# Editing a nanobody against a VapC45 PIN-like domain

The target was the VapC45 PIN-like domain-containing protein from Alphaproteobacteria.

Target sequence: MKVMVDNDLPPRLARVLHIIFEDEGDEIVALRDKFGRANLKDEEWIRELATEGRWAVLSADKRIAKQRPSRELFIGAGLVGFFFPPSLQKQALYRQAARVISLWPDIRDQVRLNANGCFEMPSKGRRFRQIGR

Starting nanobody, numbered sequentially along the chain: QVQLVESGGGLVQPGGSLRLSCAASGIILSISNVGWYRQAPGKQRELVARSLSYGLIIYADSVKGRFTISRDNDKSTVYLQMNSLKPEDTAVYYCNIDEIDGSGDIAYSSWGQGTQVTVSS

Modelled complex:
């Protein structure tokens, strides 16, 4: 599973996830590490990922999923997005990492079962909710 | 001072191989992301390969399986092995090194002057 961590999340989150899950064949990269710069617009990195096969995305910016033009671009690129709820977005890095690590099997299941889509990560439990159906 | 010097470019026939080297001075490679980019005439500079400080390697799809990035942190050198070269690989190749700080941000970004690779029959 290939996963990119968007610029509104800490780049060290991507590094921790990669170190933990690389033995399972997962590749996790921060946007700025992948592209060598941080100032890409959403349209730019979405289009770049579309040329590279299947990517999942971790983000705290739900506007990507809620605004129809960006959601349609995201879904049309074949991406599976996982968006932080507000309660998780406000937490320290170690709490964000702990939550994502605990949900990692469910994230893998969502990526395996869906060709594309935008999903909100649950603040409690393990049930993901699709954004913008 | 920080300096990056690329070498190993040249003219090669289709199907041939080249090995590019980037000698870095004044840079700690073990905490750095290293990469190769290329720019063909009239085109934008594009990523070829990156080797991240924590071991992840990324290739452009157009070179995957043909090119291999490697590094020797002790010798402060970055390599690009290019096999099965095609005319579309013709470009100036640039070495890039990004030193990463403790927060995970790019502290310094350095570029070489480039080395020409020409693939033609």

All structures and changes in binding were computed, and none was checked by experiment.

## 1. Y54S, I58Y and I106D

With Y54S, I58Y and I106D, predicted affinity increased greatly, and this mutant became the parent sequence. In CDR2, I58 had rested against target K34, whereas Y58 also lay against E27, V29 and W55 and hydrogen-bonded to E27. A ring tipped with a hydroxyl plausibly suited this partly greasy, partly charged patch, although no edit was tested alone. S54 gave up the old tyrosine's packing against target R15 and H18, and D106 in CDR3 only grazed target R32. Elsewhere, binder L47, R50 and D61 gained contacts with target F35, G36 and T51, respectively, while binder D105 lost its salt bridge to R32.

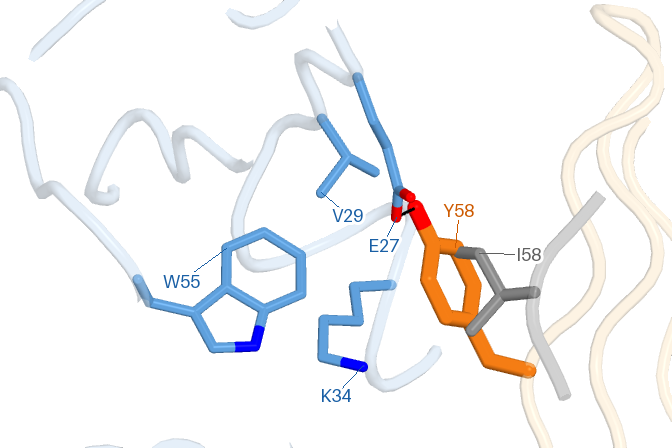
I58Y is shown with the old side chain in gray, the new one in orange and target E27, V29, K34 and W55 in blue. Each close-up shows one of several predicted models, with close polar atoms joined by dashes; the text goes by what most predictions agree on, which may be fewer bonds.

## 2. R50K, Y58I and S103R

The mutant carrying R50K, Y58I and S103R came out far behind in the prediction. No reliable complex emerged, so only the parent's contacts could be examined. There, R50 in CDR2 hydrogen-bonded to the backbone of target D33, a bond that the shorter lysine may not have reproduced. Y58I removed the ring and hydroxyl, and S103R placed a positive charge near target R12.

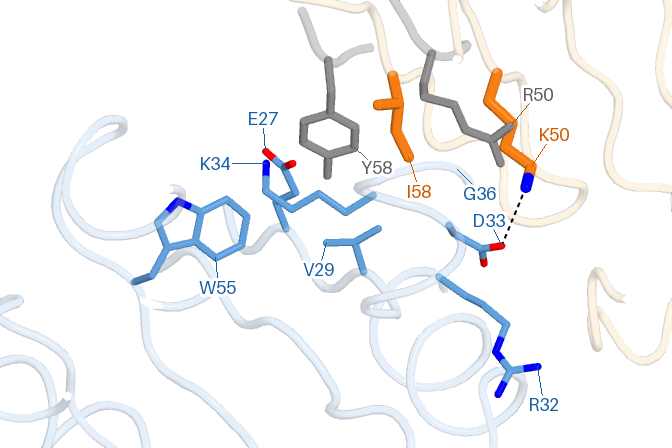
Y58I and R50K are shown with target E27, V29, R32, D33, K34, G36 and W55.

## 3. G102Y, S103N and Y108T

The CDR3 edits G102Y, S103N and Y108T were favored by the calculation and were carried forward. Binder positions 102 and 108 had no persistent target contact before or after, and N103 brushed target R12 just as serine had. These contacts did not explain the gain.

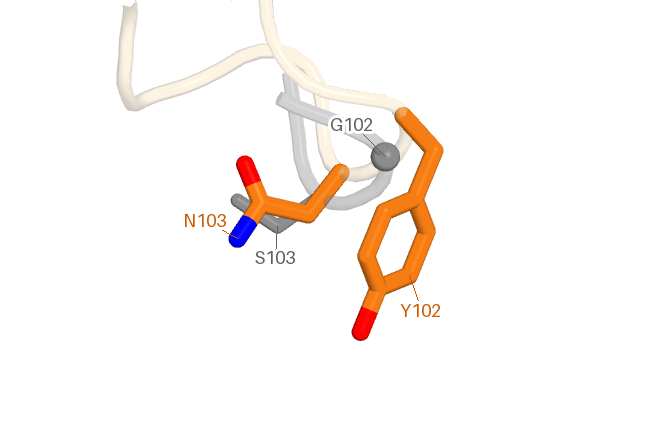
S103N and G102Y are shown, with no target residue near enough to draw.

## 4. R50G, L52R and L56H

After R50G, L52R and L56H, all in CDR2, the modelled interface deteriorated severely, and the binder could not be placed with confidence. Glycine removed the side chain that had bonded to the backbone of target D33. L52 had lain against D33, and L56 against target H18 and E27. Arginine and histidine could in principle pair with those acids, but may have fitted poorly in the spaces the leucines had filled.

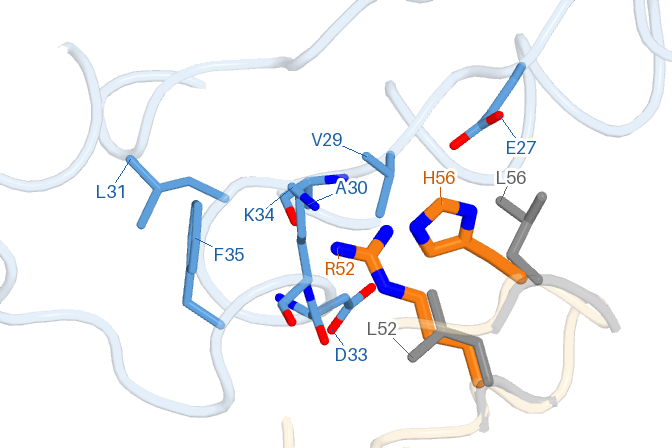
L56H and L52R, laid onto the parent's pose, appear with target E27, V29, A30, L31, D33, K34 and F35.

## 5. I31K, I100L and D105V

Predicted affinity decreased with I31K, I100L and D105V. Binder position 31 in CDR1 stayed clear of the target, and L100 in CDR3 leaned on target R15 as isoleucine had. In this parent, D105 formed a salt bridge with target R12 and hydrogen-bonded to its backbone. Valine could do neither, which was the likeliest cause of the decline. Binder Y58 also lost contact with target W55, and binder D61 its bond to T51.

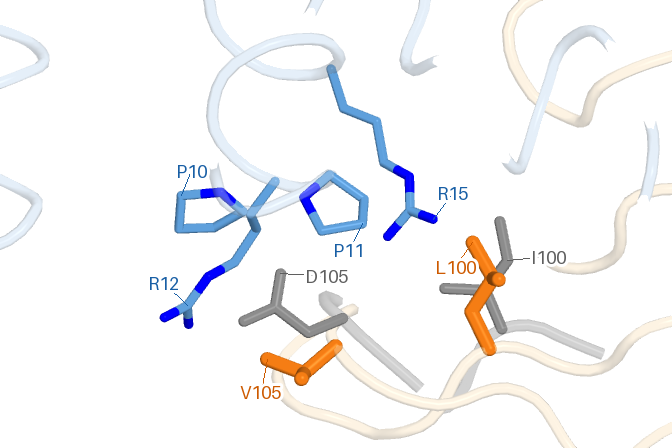
D105V and I100L are shown with target P10, P11, R12 and R15.

## 6. S54N, Y58Q and I100V

The calculation strongly disfavored S54N, Y58Q and I100V, returning no dependable binding geometry. Glutamine could still donate a hydrogen bond, but lacked the broad face that Y58 had presented to target V29, K34 and W55. That loss probably outweighed the modest changes at binder positions 54 and 100, beside target H18 and R15.

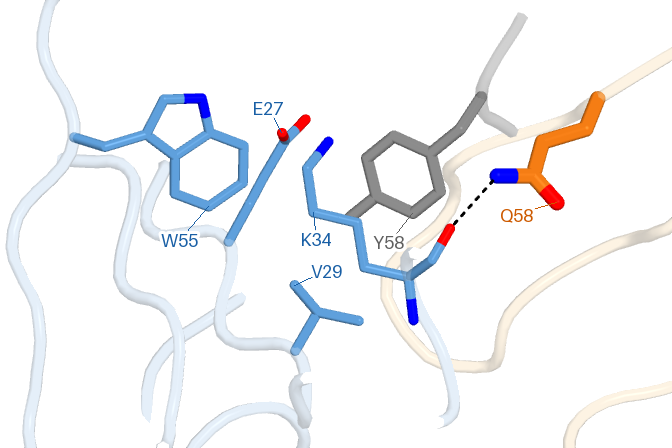
Y58Q is shown with target E27, V29, K34 and W55.

## 7. S54A, L56F and Y58D

Combining S54A, L56F and Y58D made the modelled interaction much weaker and left the binder's position uncertain. Aspartate replaced the ring of Y58 with a negative charge where target E27 could repel it. F56 may also have crowded target H18 and E27, while S54A altered only a marginal contact with H18.

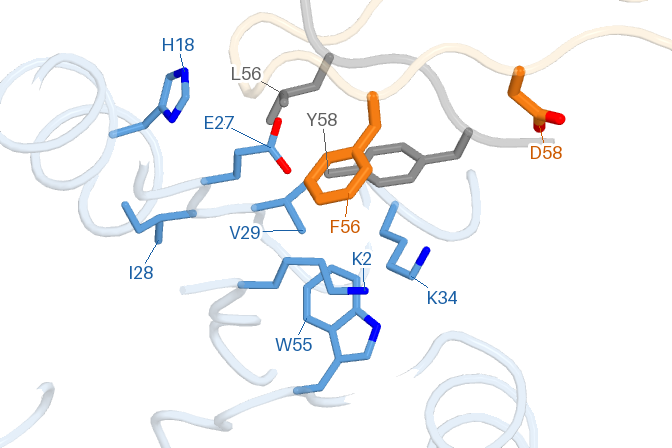
L56F and Y58D are shown with target K2, H18, E27, I28, V29, K34 and W55.

## 8. R50L, I100Y and G104K

R50L, I100Y and G104K put the mutant far behind in the prediction, without a trustworthy model of the complex. Leucine could not supply the hydrogen bond from R50 to the backbone of target D33. In CDR3, I100 had lain against target R15, and the backbone of G104 had hydrogen-bonded to it. A bulky ring and a positive charge may both have been unwelcome beside that arginine.

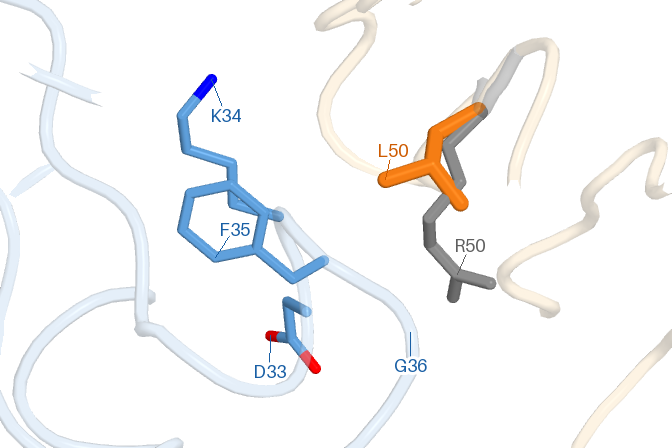
R50L, laid onto the parent's pose, appears with target D33, K34, F35 and G36.

## 9. D98S, G104L and D105E

With the CDR3 edits D98S, G104L and D105E, the modelled interface improved, and this mutant became the parent sequence. L104 kept the backbone hydrogen bond to target R15 and added a side chain that settled against helical residues R12, R15, V16 and I19. Covering this hydrophobic surface and the arginine stems was a plausible source of the gain. E105 preserved the salt bridge to R12, though not the bond to its backbone, and position 98 remained out of contact. Binder D106 gained a salt bridge to R15 and binder Y37 a bond to the backbone of target G36, while binder N33 lost its bond to target D33.

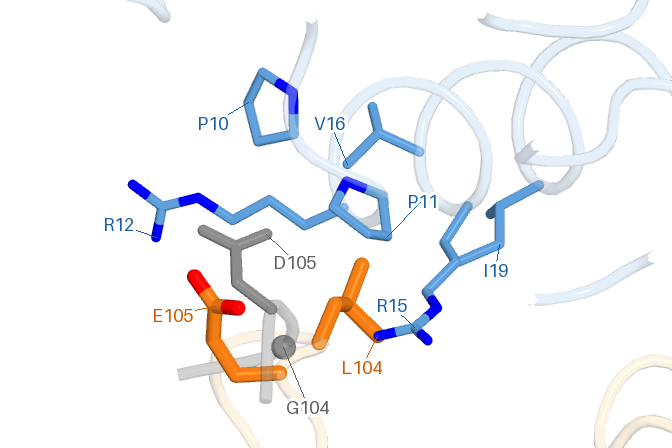
D105E and G104L are shown with target P10, P11, R12, R15, V16 and I19.

## 10. N33E, I100L and L104G

Predicted affinity fell steeply after N33E, I100L and L104G. Back at glycine, binder position 104 lost its hold on the helix and merely skimmed target P11. The salt bridges from binder E105 and D106 to target R12 and R15 also disappeared, suggesting that the leucine had steadied the loop. In CDR1, E33 brought a negative charge close to target D33. Closer contact between binder L100 and R15 did not compensate.

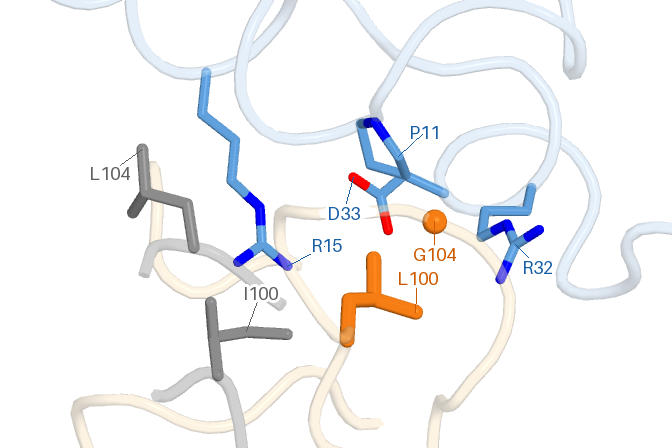
L104G and I100L, with the old binder laid onto the new pose, appear with target P11, R15, R32 and D33.

## 11. S54G, Y58F and D106I

The mutant with S54G, Y58F and D106I was heavily disfavored by the calculation. F58 still lay against target V29, K34 and W55, but without the hydroxyl it no longer engaged E27. I106 removed an unfavorable proximity to target D33 but forfeited the salt bridge to R15. Either loss could have mattered, and a new hydrogen bond from the backbone of binder G54 to target H18 did not rescue the mutant.

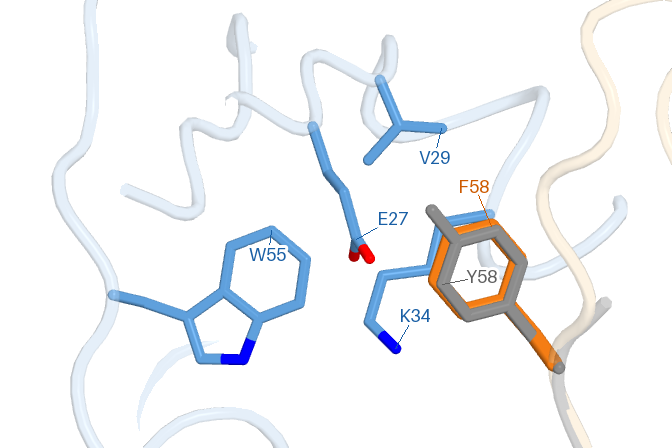
Y58F is shown with target E27, V29, K34 and W55.

## 12. L52K, Y58K and L104Q

The modelled interaction became far weaker with L52K, Y58K and L104Q, and no credible pose was found. The lysines replaced binder residues that had rested against target D33 and the E27 patch, while glutamine put a polar group where L104 had covered target V16 and I19. Any attraction to the acids apparently failed to make up for the lost packing.

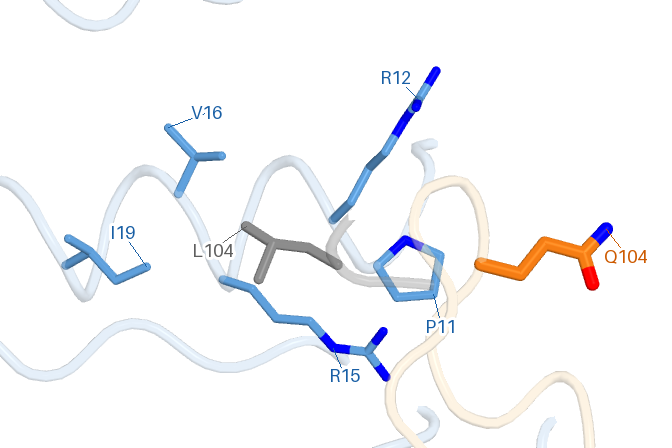
L104Q, laid onto the parent's pose, appears with target P11, R12, R15, V16 and I19.

## 13. R50G, N103Y and L104R

R50G, N103Y and L104R sharply decreased predicted affinity, leaving the arrangement of the complex unresolved. Glycine again removed the link from R50 to the backbone of target D33. R104 introduced a positive charge beside target R12 and R15, where repulsion was likely. N103 had only brushed R12, so the effect of tyrosine there was unclear.

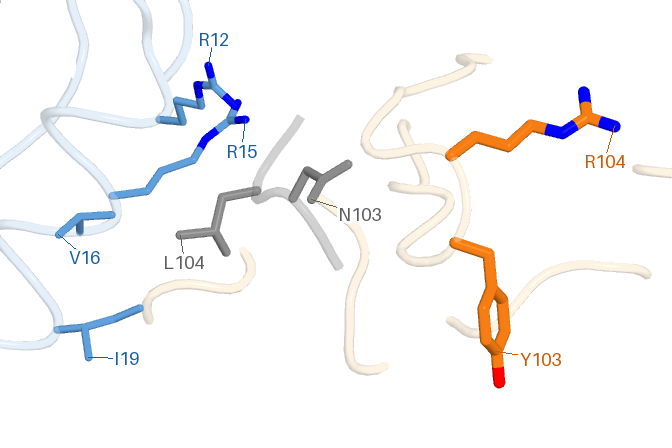
L104R and N103Y, laid onto the parent's pose, appear with target R12, R15, V16 and I19.

## 14. S54D, L56H and I100Q

With S54D, L56H and I100Q, the modelled interface deteriorated greatly and no reliable pose remained. In the parent, S54 and I100 made only glancing contact with target H18 and R15, whereas L56 sat firmly against H18 and E27. A polar ring in place of that leucine was therefore a reasonable suspect, though its effect was not isolated.

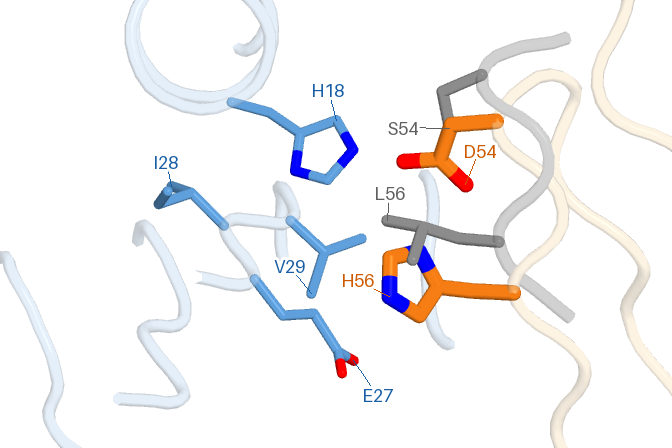
L56H and S54D are shown with target H18, E27, I28 and V29.

## 15. S54Y, L104A and D106Y

The combination of S54Y, L104A and D106Y came out far behind in the prediction. The binder shifted, and Y54 lay against target R15 and H18 and hydrogen-bonded to D33. However, A104 lost steady contact with the helix, Y106 gave up the salt bridge to R15, and binder E105 separated from target R12. The added CDR2 contacts seemingly could not offset the loosening of CDR3.

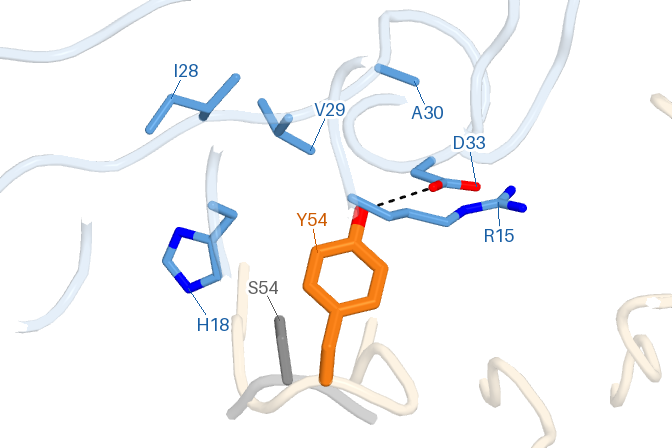
S54Y is shown with target R15, H18, I28, V29, A30 and D33.

## 16. L56G, I100M and E105Q

The calculation strongly disfavored L56G, I100M and E105Q and could not settle on a complex. Glycine removed the side chain lying against target H18 and E27, and glutamine neutralized the partner of target R12. Both probably mattered more than the exchange of hydrophobic residues at binder position 100, which had scarcely reached target R15.

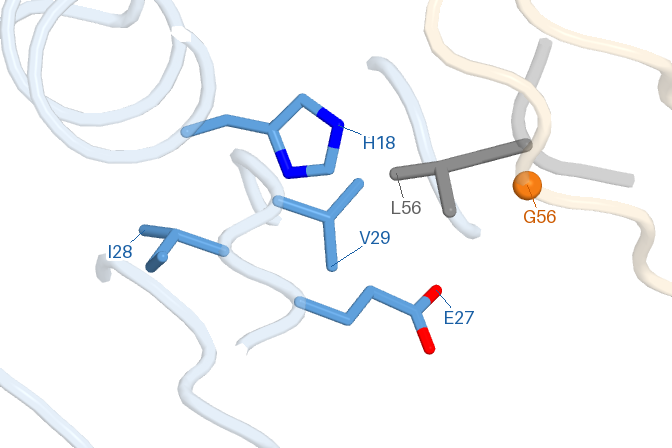
L56G is shown with target H18, E27, I28 and V29.

## 17. S54Y, L104D and D106Y

Under S54Y, L104D and D106Y, the modelled interaction weakened greatly. D104 formed salt bridges with target R12 and R15 but left V16 and I19 uncovered, and binder E105 lost its pairing with R12. Y106 moved against target R32 at the expense of the salt bridge to R15, while Y54 again hydrogen-bonded to target D33. The new charge pairs apparently could not replace the parent's combination of hydrophobic cover and flanking acids.

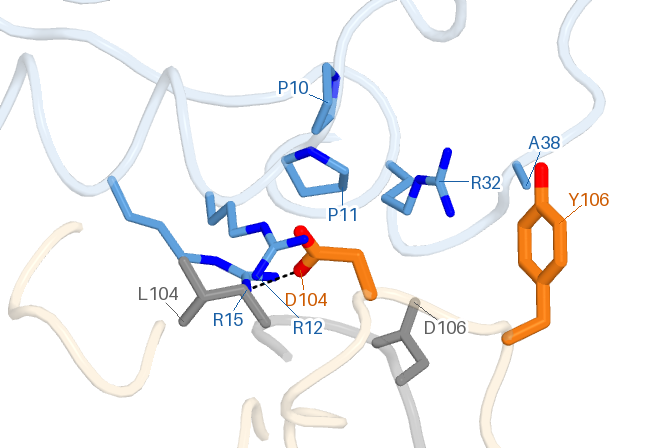
L104D and D106Y, with the old binder laid onto the new pose, appear with target P10, P11, R12, R15, R32 and A38.

## What the predictions favored

The best design was mutant 9, which also carried the edits of mutants 1 and 3. It came out far ahead of the starting nanobody in the prediction, with a confidently modelled interface.

Final sequence: QVQLVESGGGLVQPGGSLRLSCAASGIILSISNVGWYRQAPGKQRELVARSLSSGLIYYADSVKGRFTISRDNDKSTVYLQMNSLKPEDTAVYYCNISEIDYNLEDATSSWGQGTQVTVSS

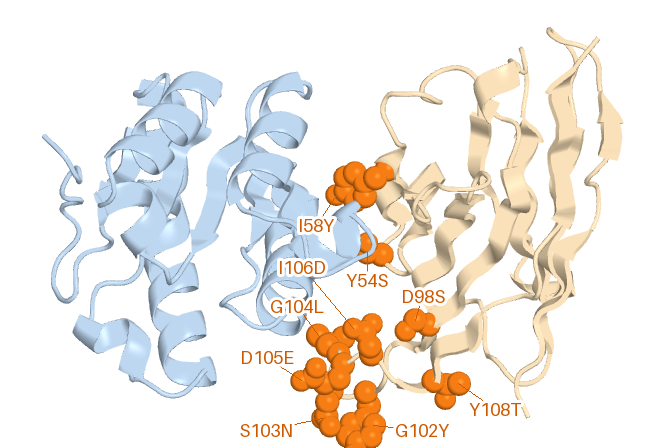
The whole final complex is shown with the target in pale blue, the binder in pale orange and side chains that differ from the start as orange spheres.

Because edits always came in groups, the preferences at single positions were inferences. In CDR2, the predictions favored tyrosine at 58, with its ring against target V29, K34 and W55 and its hydroxyl bonded to E27. They also favored R50 reaching the backbone of target D33, and leucines at 52 and 56 resting against D33 and against H18 and E27, respectively. Binder framework residues Y37, L47 and D61 added contacts with target G36, F35 and T51.

In CDR3, the predictions favored leucine at 104 to cover target V16 and I19, followed by acids at 105 and 106 to pair with R12 and R15. The changes to avoid were replacing Y58 or R50, putting a small, polar or charged residue in place of L104, removing the neighboring acids, and trading the CDR2 leucines for polar or charged side chains, even where a target acid lay nearby.